The target was a bacterial RNA-binding protein, possibly a single domain of it.

Target sequence: MKHFTLESNMRASIGGAFYPSGYSMVMFPSADDADRIGHRLIENGVSGDEVYLIDAETVLREISPTVSDSDNPLPSAGTDAATVRAYTKLAREGHTGLLVKTKDEAAANQMMELVRTVPYSIAQRYRTLVIEDL

Starting antibody Fv, numbered sequentially along each chain: VH: QITLKESGPTLVKPTQTLTLTCTFSGFSPFFDNPDTSWIRQPPGKALEWLALIDKDGDKYNNPSLKSRLTVTKDTSKNQVVLTMTNMDPVDTATYYCARSISKFTFLYWGQGTLVTVSS VL: DIQMTQSPSSLSTSVGDRVTITCRASQGISDDLAWYQQKPGKAPKLLIYEENYLRSGVASRFSGSGSGTDFTFTISSLQPEDVATYFCQQDYGNQATFGQGTKLEIK

The two are predicted to dock like this:
């Protein structure tokens, strides 16, 4: 799995909120579960450079600053900012993120077959213009 | 199930060019265009990595063999092709294709094909 | 070019014994190391990757440890089906290199 660094292509064109288009994001209460699911995805054929394990500290350092609590999220719609605030809250509770490239619905569904074997708090697929709840 | 199969000649004469094809079959939502390597093993000897073509089409060759190796990919046919020039009896080996789950970690292997180089 | 030196080259021991195989890299490779098992006439099988991560479905008697340049593969209690040749392999640079292999046999 890759070390996570926020790149410009993971931000919305307007507003700059975290928006990893073509990826799915899952938040896990257990870091060990997130790590195990990430490895099982790799073993099922996800490229290791397309899976990121994102610990709570990294969420707070890299993802949370992409939004402001006082800003109007008009350019990205309210969903973008609300989603980052949810990740921020979960990260403060010690949750670990898993970011997985999911090129289509079939890949996202196969990812979720594995994710559902452990406790998770939120799972979302980032499409070009919409964040899809999984 | 995802499977790999090597195909090509099993007997090659010295100085000839070897061309091997790796054909992929089966379904996986994740396996659209994975990293693919060729690895060989002389009878009773260690594995030797030959070449990689990655998901972006970038190519990596074993430096000790680099001038002899060409790897190409045809995603429309689910094939990766290895070309190795100037074959010699020391190149007699089982040739495998393999798919990486990261860079050079080989999870899926073909069954291999023995290529004998002799007069 | 990163060379992988494996020891011993062969090992004969009894069922139930602890087996230890070592692998040394010619330079630091972090945790970018894999272990493979190969039975005669078969392709290699990945057992361990990222130095100590056990592939799903592989028996828990197999383990990996080490860091940097010195790595160890362990079978905690040898079983008859573990007769095979074992290889380490580095995944750090822009090429893969394998150890020479360790042939494991039962007395």
């Amino acid at each position: 799995m890759k070390h996570f660094t926020l790149e410009s292509n993971m931000r919305a064109s307007i507003g700059g909120a975290f928006y990893p288009s073509g990826y799915s994001m899952v938040m896990f209460p257990s870091a060990d579960d997130a790590d195990r699911i990430g490895h099982r995805l790799i073993e099922n054929g996800v490229s290791g450079d397309e899976v990121y394990l994102i610990d709570a500290e990294t969420v707070l350092r890299e993802i949370s600053p992409t939004v402001s609590d006082s800003d109007n999220p008009l350019p990205s719609a309210g969903t973008d900012a609300a989603t980052v605030r949810a990740y921020t809250k979960l990260a403060r509770e010690g949750h670990t993120g898993l970011l997985v490239k999911t090129k289509d619905e079939a890949a996202a569904n196969q990812m979720m077959e594995l994710v559902r074997t452990v406790p998770y708090s939120i799972a979302q697929r980032y499409r070009t213009l919409v964040i899809e709840d999984l | 199930q995802i499977t790999l199969k090597e195909s090509g000649p099993t007997l090659v004469k010295p100085t000839q060019t070897l061309t091997l094809t790796c054909t992929f079959s089966g379904f996986s939502p994740f396996f659209d265009n994975p990293d693919t390597s060729w690895i060989r093993q002389p009878p009773g000897k260690a594995l030797e990595w030959l070449a990689l073509i990655d998901k972006d089409g970038d190519k990596y060759n074993n430096p000790s063999l680099k001038s002899r190796l060409t790897v190409t990919k045809d995603t429309s046919k689910n094939q990766v092709v290895l070309t190795m020039t100037n074959m010699d009896p020391v190149d007699t080996a089982t040739y495998y294709c393999a798919r990486s789950i990261s860079k050079f970690t080989f999870l899926y292997w073909g069954q291999g094909t023995l290529v004998t180089v002799s007069s | 070019d990163i060379q992988m030196t494996q020891s011993p080259s062969s090992l004969s021991t009894s069922v139930g014994d602890r087996v230890t195989i070592t692998c040394r890299a010619s330079q630091g490779i972090s945790d970018d190391l894999a272990w493979y098992q190969q039975k005669p006439g078969k392709a290699p099988k990945l057992l361990i990757y990222e130095e100590n991560y056990l592939r799903s479905g592989v028996a828990s008697r197999f383990s990996g440890s080490g860091s940097g340049t010195d790595f160890t593969f362990t079978i905690s209690s040898l079983q008859p089906e573990d007769v095979a040749t074992y290889f380490c392999q580095q995944d750090y640079g822009n090429q893969a290199t394998f150890g020479q292999g360790t042939k494991l046999e039962i007395k």

All structures and binding outcomes described here were predicted by computation rather than measured.

## Variant 1

Light-chain Y49M and Y53S replaced two tyrosines that lay against target H39; Y49 also touched and hydrogen-bonded to target E43. With both mutations included, binding was expected to fall far below that of the starting design. No reliable bound arrangement emerged, so the importance of either ring could only be surmised.

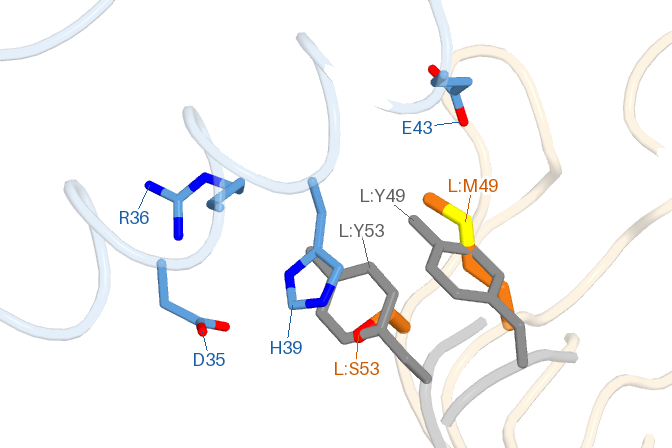
Light-chain Y49M and Y53S are shown near target D35, R36, H39 and E43, with old side chains gray, new ones orange and target residues blue. Throughout, dashed lines are the polar contacts of just the one model drawn; the text counts only contacts that most of the models share.

## Variant 2

Light-chain E50D shortened a glutamate that hydrogen-bonded to target H39 and the M1 backbone, while light-chain S56D replaced a serine bonded twice to target E43. The variant seemed, in prediction, to bind less strongly than the starting design. Light-chain D50 scarcely reached H39, and D56 gained a salt bridge to target R40 but kept only its backbone bond to E43. Lost reach and repulsion from E43 probably outweighed the new bridge.

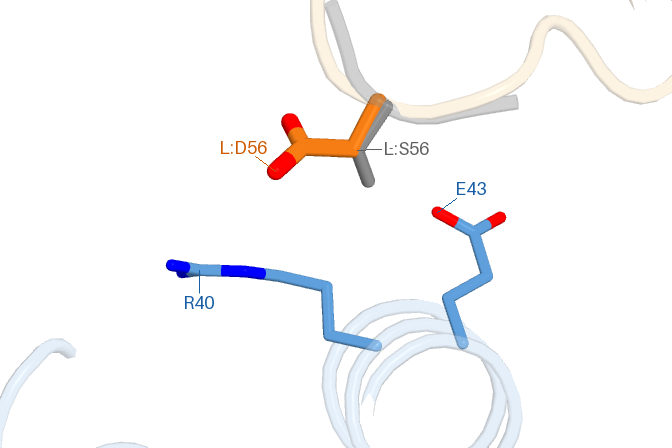
Light-chain S56D is shown beside target R40 and E43.

## Variant 3

Heavy-chain P29F altered a proline resting on target A106, A107 and Q110, while light-chain Y53L and S56N altered residues contacting target H39 and E43, respectively. Together they made predicted binding far worse than at the start. The complex could not be modelled with confidence, leaving the cause unresolved.

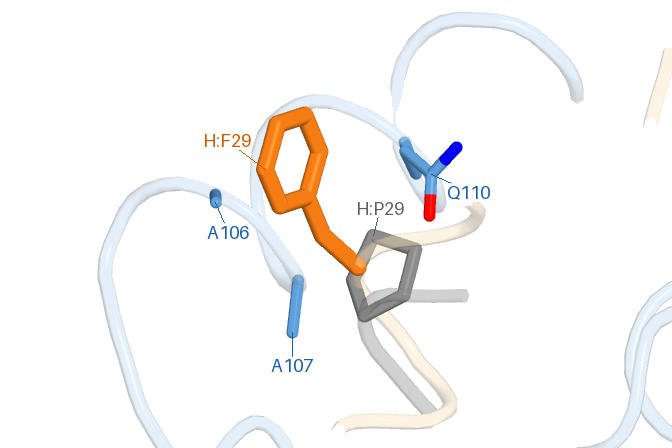
Heavy-chain P29F is shown beside target A106, A107 and Q110.

## Variant 4

Heavy-chain P34W and I101T were combined with light-chain N52D. Of the old residues, only I101 made steady contact, touching target I42 and forming a backbone hydrogen bond with target G48. Binding was expected to increase, and this became the best design so far.

The antibody shifted, lifting heavy-chain P29 off the target and giving heavy-chain F30 and F31 new contacts. The tryptophan covered target N44 and G45. The threonine kept the G48 bond, touched target G45 and V46, and hydrogen-bonded to the I42 backbone. A broad ring and a small hydroxyl-bearing side chain plausibly suited this exposed backbone, although no mutation was isolated. Light-chain D52 made no steady contact.

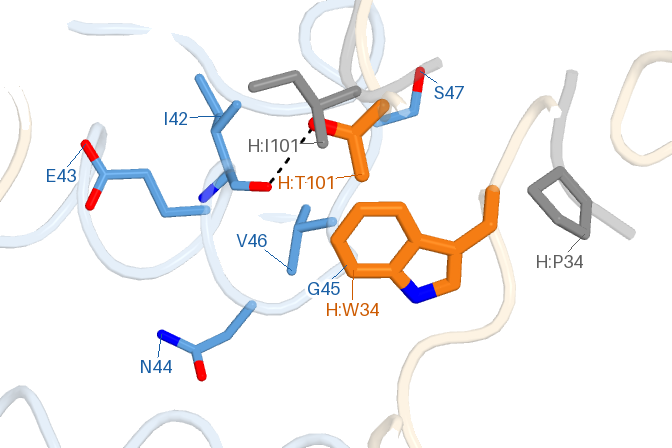
Heavy-chain I101T and P34W are shown along target I42 through S47.

## Variant 5

Heavy-chain F30V shrank a residue lying on target A106 and Q110, and light-chain D91N neutralized one with no stable contact. The modelled variant appeared to bind more strongly than the best design so far, and both mutations were kept. The valine retained both contacts and added target A107, while heavy-chain S28 hydrogen-bonded to Q110. A compact side chain may have fitted this helix better, though an indirect effect of D91N remained possible.

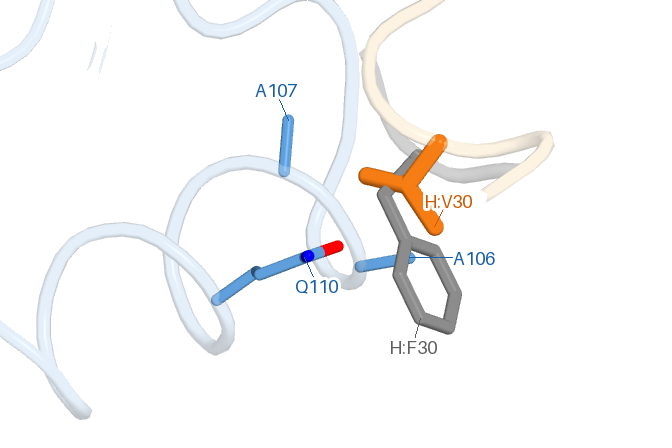
Heavy-chain F30V is shown beside target A106, A107 and Q110.

## Variant 6

Heavy-chain L107F enlarged a leucine that rested against target E43. It made little difference to predicted binding and was not kept. The ring also reached target I42, and heavy-chain F31 reached target M111, but the added contacts brought no evident benefit.

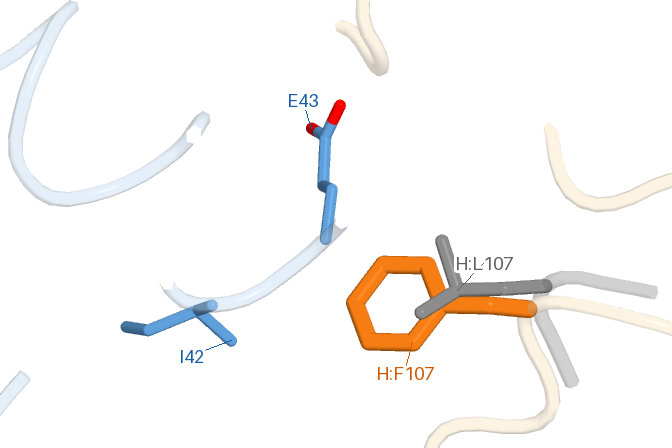
Heavy-chain L107F is shown beside target I42 and E43.

## Variant 7

Heavy-chain N33G replaced an asparagine that touched target S47 and shared a backbone hydrogen bond with target G45. With this mutation, binding was expected to rise above the best design so far, and it was carried forward. Glycine kept the G45 bond. Heavy-chain K55 gained a salt bridge to target E50, and heavy-chain T101 renewed its contacts with target V46 and G48, while heavy-chain S28 lost its bond. Removing the side chain probably let the antibody loop settle more comfortably against the target loop.

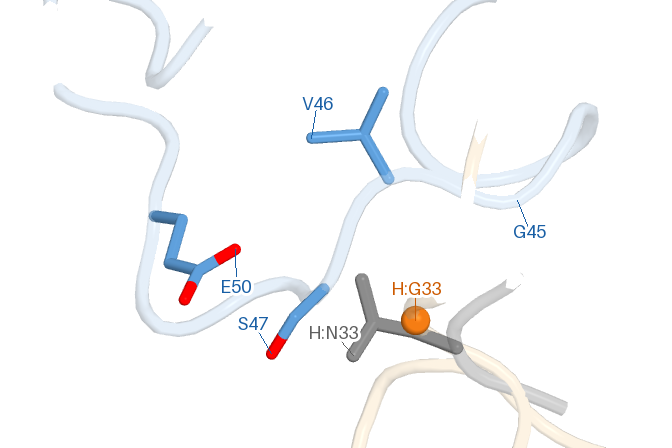
Heavy-chain N33G is shown beside target G45, V46, S47 and E50.

## Variant 8

Heavy-chain G33M and T101I replaced the glycine bonded to target G45 and the threonine bonded to target I42 and G48. The variant seemed, by computation, to bind far less strongly than the best design so far. Methionine kept the backbone bond and pressed on target G45 and S47, whereas isoleucine merely touched I42. Salt bridges to target K103 and E50 disappeared. Added bulk and the missing hydroxyl may both have contributed.

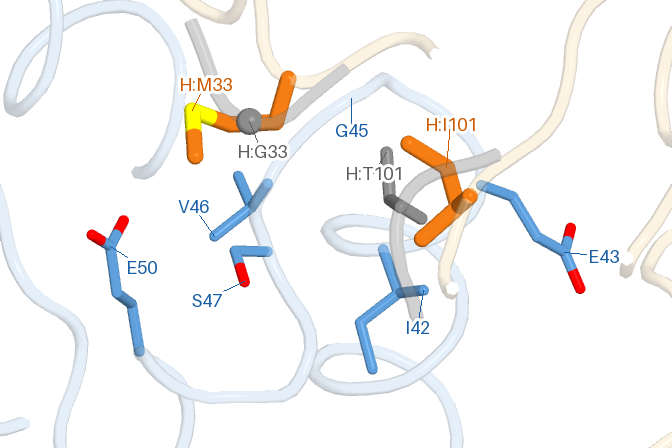
Heavy-chain T101I and G33M are shown near target I42, E43, G45, V46, S47 and E50.

## Variant 9

Light-chain G93D added a charge at a position without lasting target contact. Predicted binding was essentially unchanged, and the mutation was set aside. The aspartate likewise made no steady contact, which probably explained its neutrality.

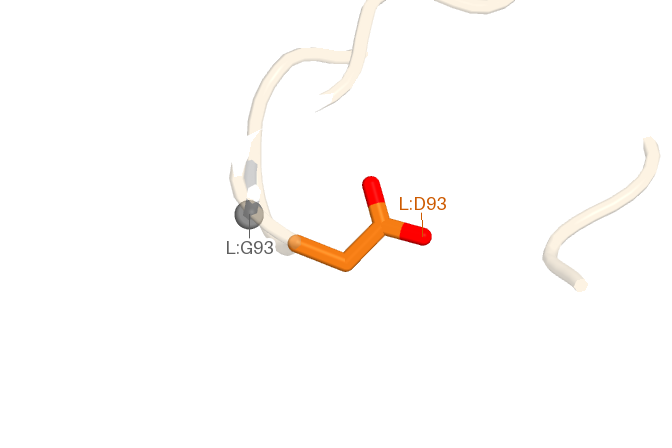
Light-chain G93D is shown with no target residue near enough to draw.

## Variant 10

Light-chain S56H replaced the serine whose backbone and side chain both bonded to target E43. Binding was expected to stay level with the best design so far, which was retained. Histidine kept the backbone bond and leaned on target R40, perhaps offsetting the lost hydroxyl bond.

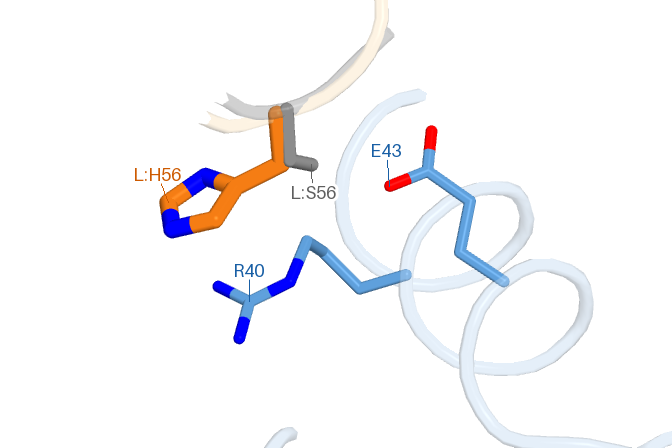
Light-chain S56H is shown beside target R40 and E43.

## Variant 11

Heavy-chain D32S, G33Y and L107H changed residues that, respectively, formed a salt bridge with target K103, bonded to target G45 and touched target E43. In the prediction, this variant bound far more weakly than the best design so far. The serine only grazed G45 and the histidine only grazed E43. The tyrosine lay on target S47 and E50 without the G45 bond, and both salt bridges were gone. Crowding and lost charge pairing were plausible but inseparable causes.

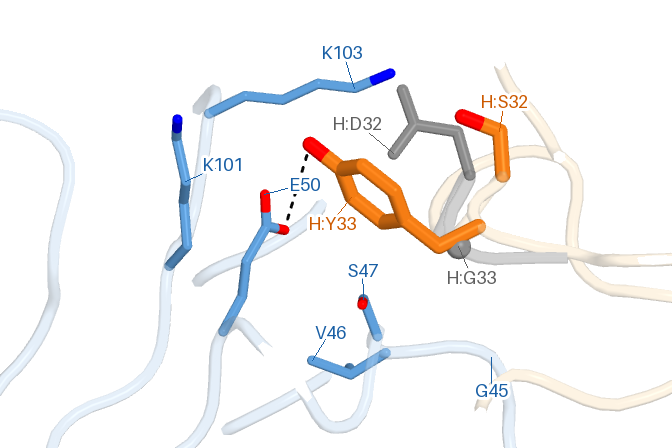
Heavy-chain G33Y and D32S are shown near target G45, V46, S47, E50, K101 and K103.

## Variant 12

Light-chain Y49G removed the framework ring spanning target H39 and E43, and light-chain S56M replaced the serine bonded to E43. The pair made predicted binding worse than that of the best design so far. Glycine made no steady contact, while methionine touched target R40 and kept the backbone bond. Because histidine had made those same contacts without penalty, the missing tyrosine was the likelier cause.

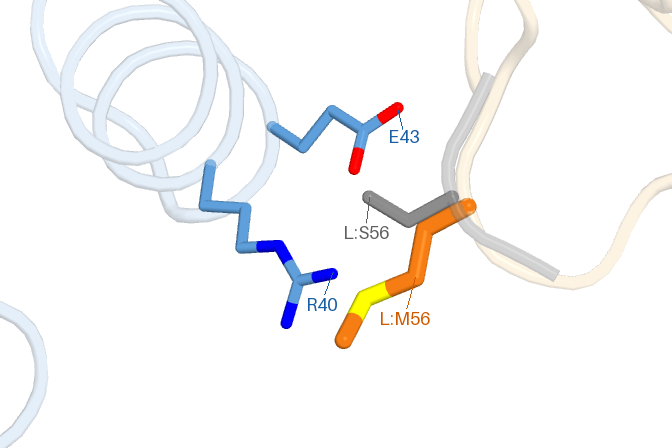
Light-chain S56M is shown beside target R40 and E43.

## Variant 13

Heavy-chain Y108F removed the hydroxyl from a tyrosine that by now only brushed target E43. Binding was expected to match the best design so far, and the mutation was not adopted. Phenylalanine sat just as loosely, suggesting that the hydroxyl contributed little.

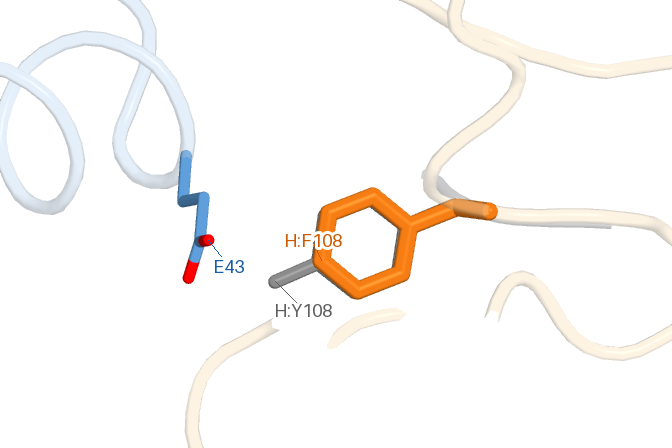
Heavy-chain Y108F is shown beside target E43.

## Variant 14

Heavy-chain G33Y, this time alone, replaced the glycine bonded to the backbone of target G45. The modelled variant seemed to bind less strongly than the best design so far. Tyrosine kept that bond and touched target S47, but heavy-chain K55 lost its salt bridge and heavy-chain T101 lost hold of target V46 and G48. This reversed the changes seen with N33G, suggesting that a side chain here hindered the fit between the loops.

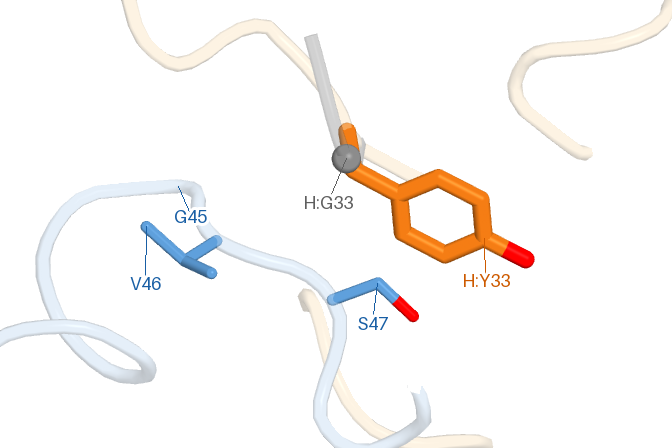
Heavy-chain G33Y is shown beside target G45, V46 and S47.

## Variant 15

Heavy-chain S102F and Y108F accompanied light-chain Y53R. Previously, the serine had grazed target I42 and G48, Y108 had grazed target E43, and Y53 had rested on target H39. The mutations left predicted binding about the same and were not kept. Heavy-chain F102 made fuller contact with I42 and G48, while F108 remained marginal. The arginine lay against H39, hydrogen-bonded to it and formed a salt bridge with target D35. Heavy-chain W34 lost target N44, but the contacts did not clearly explain the lack of gain.

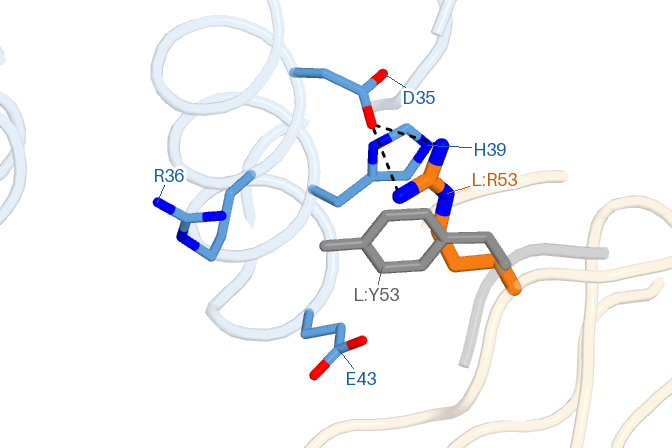
Light-chain Y53R is shown near target D35, R36, H39 and E43.

## Variant 16

Heavy-chain K55Q neutralized the lysine that touched target S47 and paired with target E50. Binding was expected to remain level with the best design so far, and lysine was retained. Glutamine made no steady contact, and heavy-chain T101 lost target V46 and G48, while heavy-chain S102 gained a bond to the G48 backbone. Either that bond compensated, or the lost contacts mattered little by themselves.

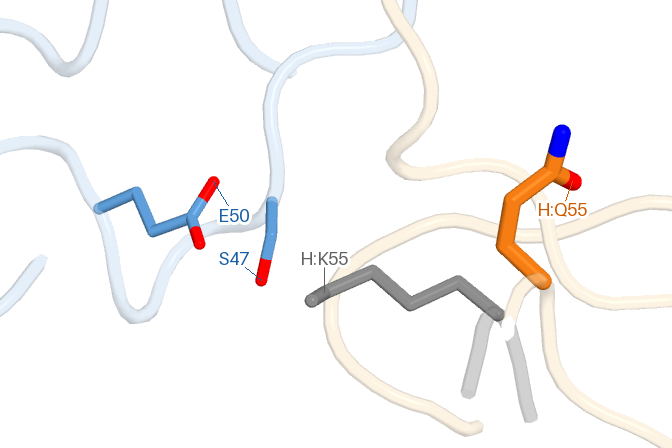
Heavy-chain K55Q is shown beside target S47 and E50.

## The final design

The best design overall was variant 7, carrying heavy-chain F30V, N33G, P34W and I101T with light-chain N52D and D91N. Its interface was confidently modelled, and it was predicted to bind far better than the starting design.

Final sequence: VH: QITLKESGPTLVKPTQTLTLTCTFSGFSPVFDGWDTSWIRQPPGKALEWLALIDKDGDKYNNPSLKSRLTVTKDTSKNQVVLTMTNMDPVDTATYYCARSTSKFTFLYWGQGTLVTVSS VL: DIQMTQSPSSLSTSVGDRVTITCRASQGISDDLAWYQQKPGKAPKLLIYEEDYLRSGVASRFSGSGSGTDFTFTISSLQPEDVATYFCQQNYGNQATFGQGTKLEIK

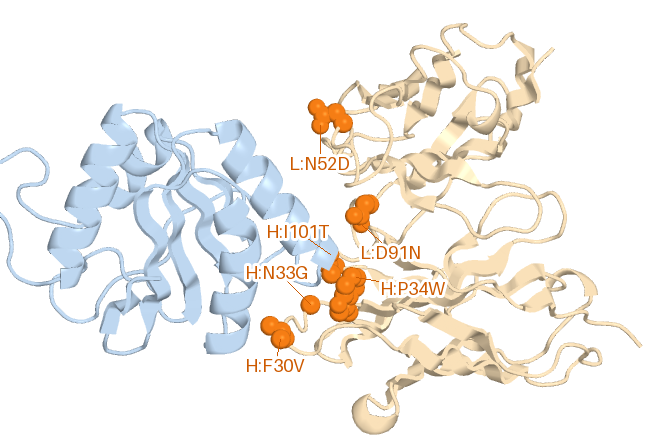
The final complex is shown with the target pale blue, the antibody pale orange and the mutated side chains as orange spheres.

The predictions favored a close heavy-chain fit along target I42 through G48, where a helix ends in a loop. Glycine at heavy-chain position 33 had the clearest support. Tryptophan at 34, a hydrogen-bonding threonine at 101 and a compact valine at 30, facing the helix around target A107, were favored within combinations. Heavy-chain F31 supplied hydrophobic contact and D32 paired with target K103, though neither was tested alone.

On the light chain, the predictions favored keeping the aromatic Y49 and the long acidic E50 against the target surface around H39 and E43, again on evidence from combined mutations. Light-chain positions 53 and 56 and heavy-chain positions 55, 107 and 108 tolerated some substitutions, and extra contacts there brought no predicted gain. The predictions argued against bulk at heavy-chain 33 and, less certainly, against losing the hydroxyl at heavy-chain 101, removing the ring at light-chain 49 or placing an acidic side chain beside target E43.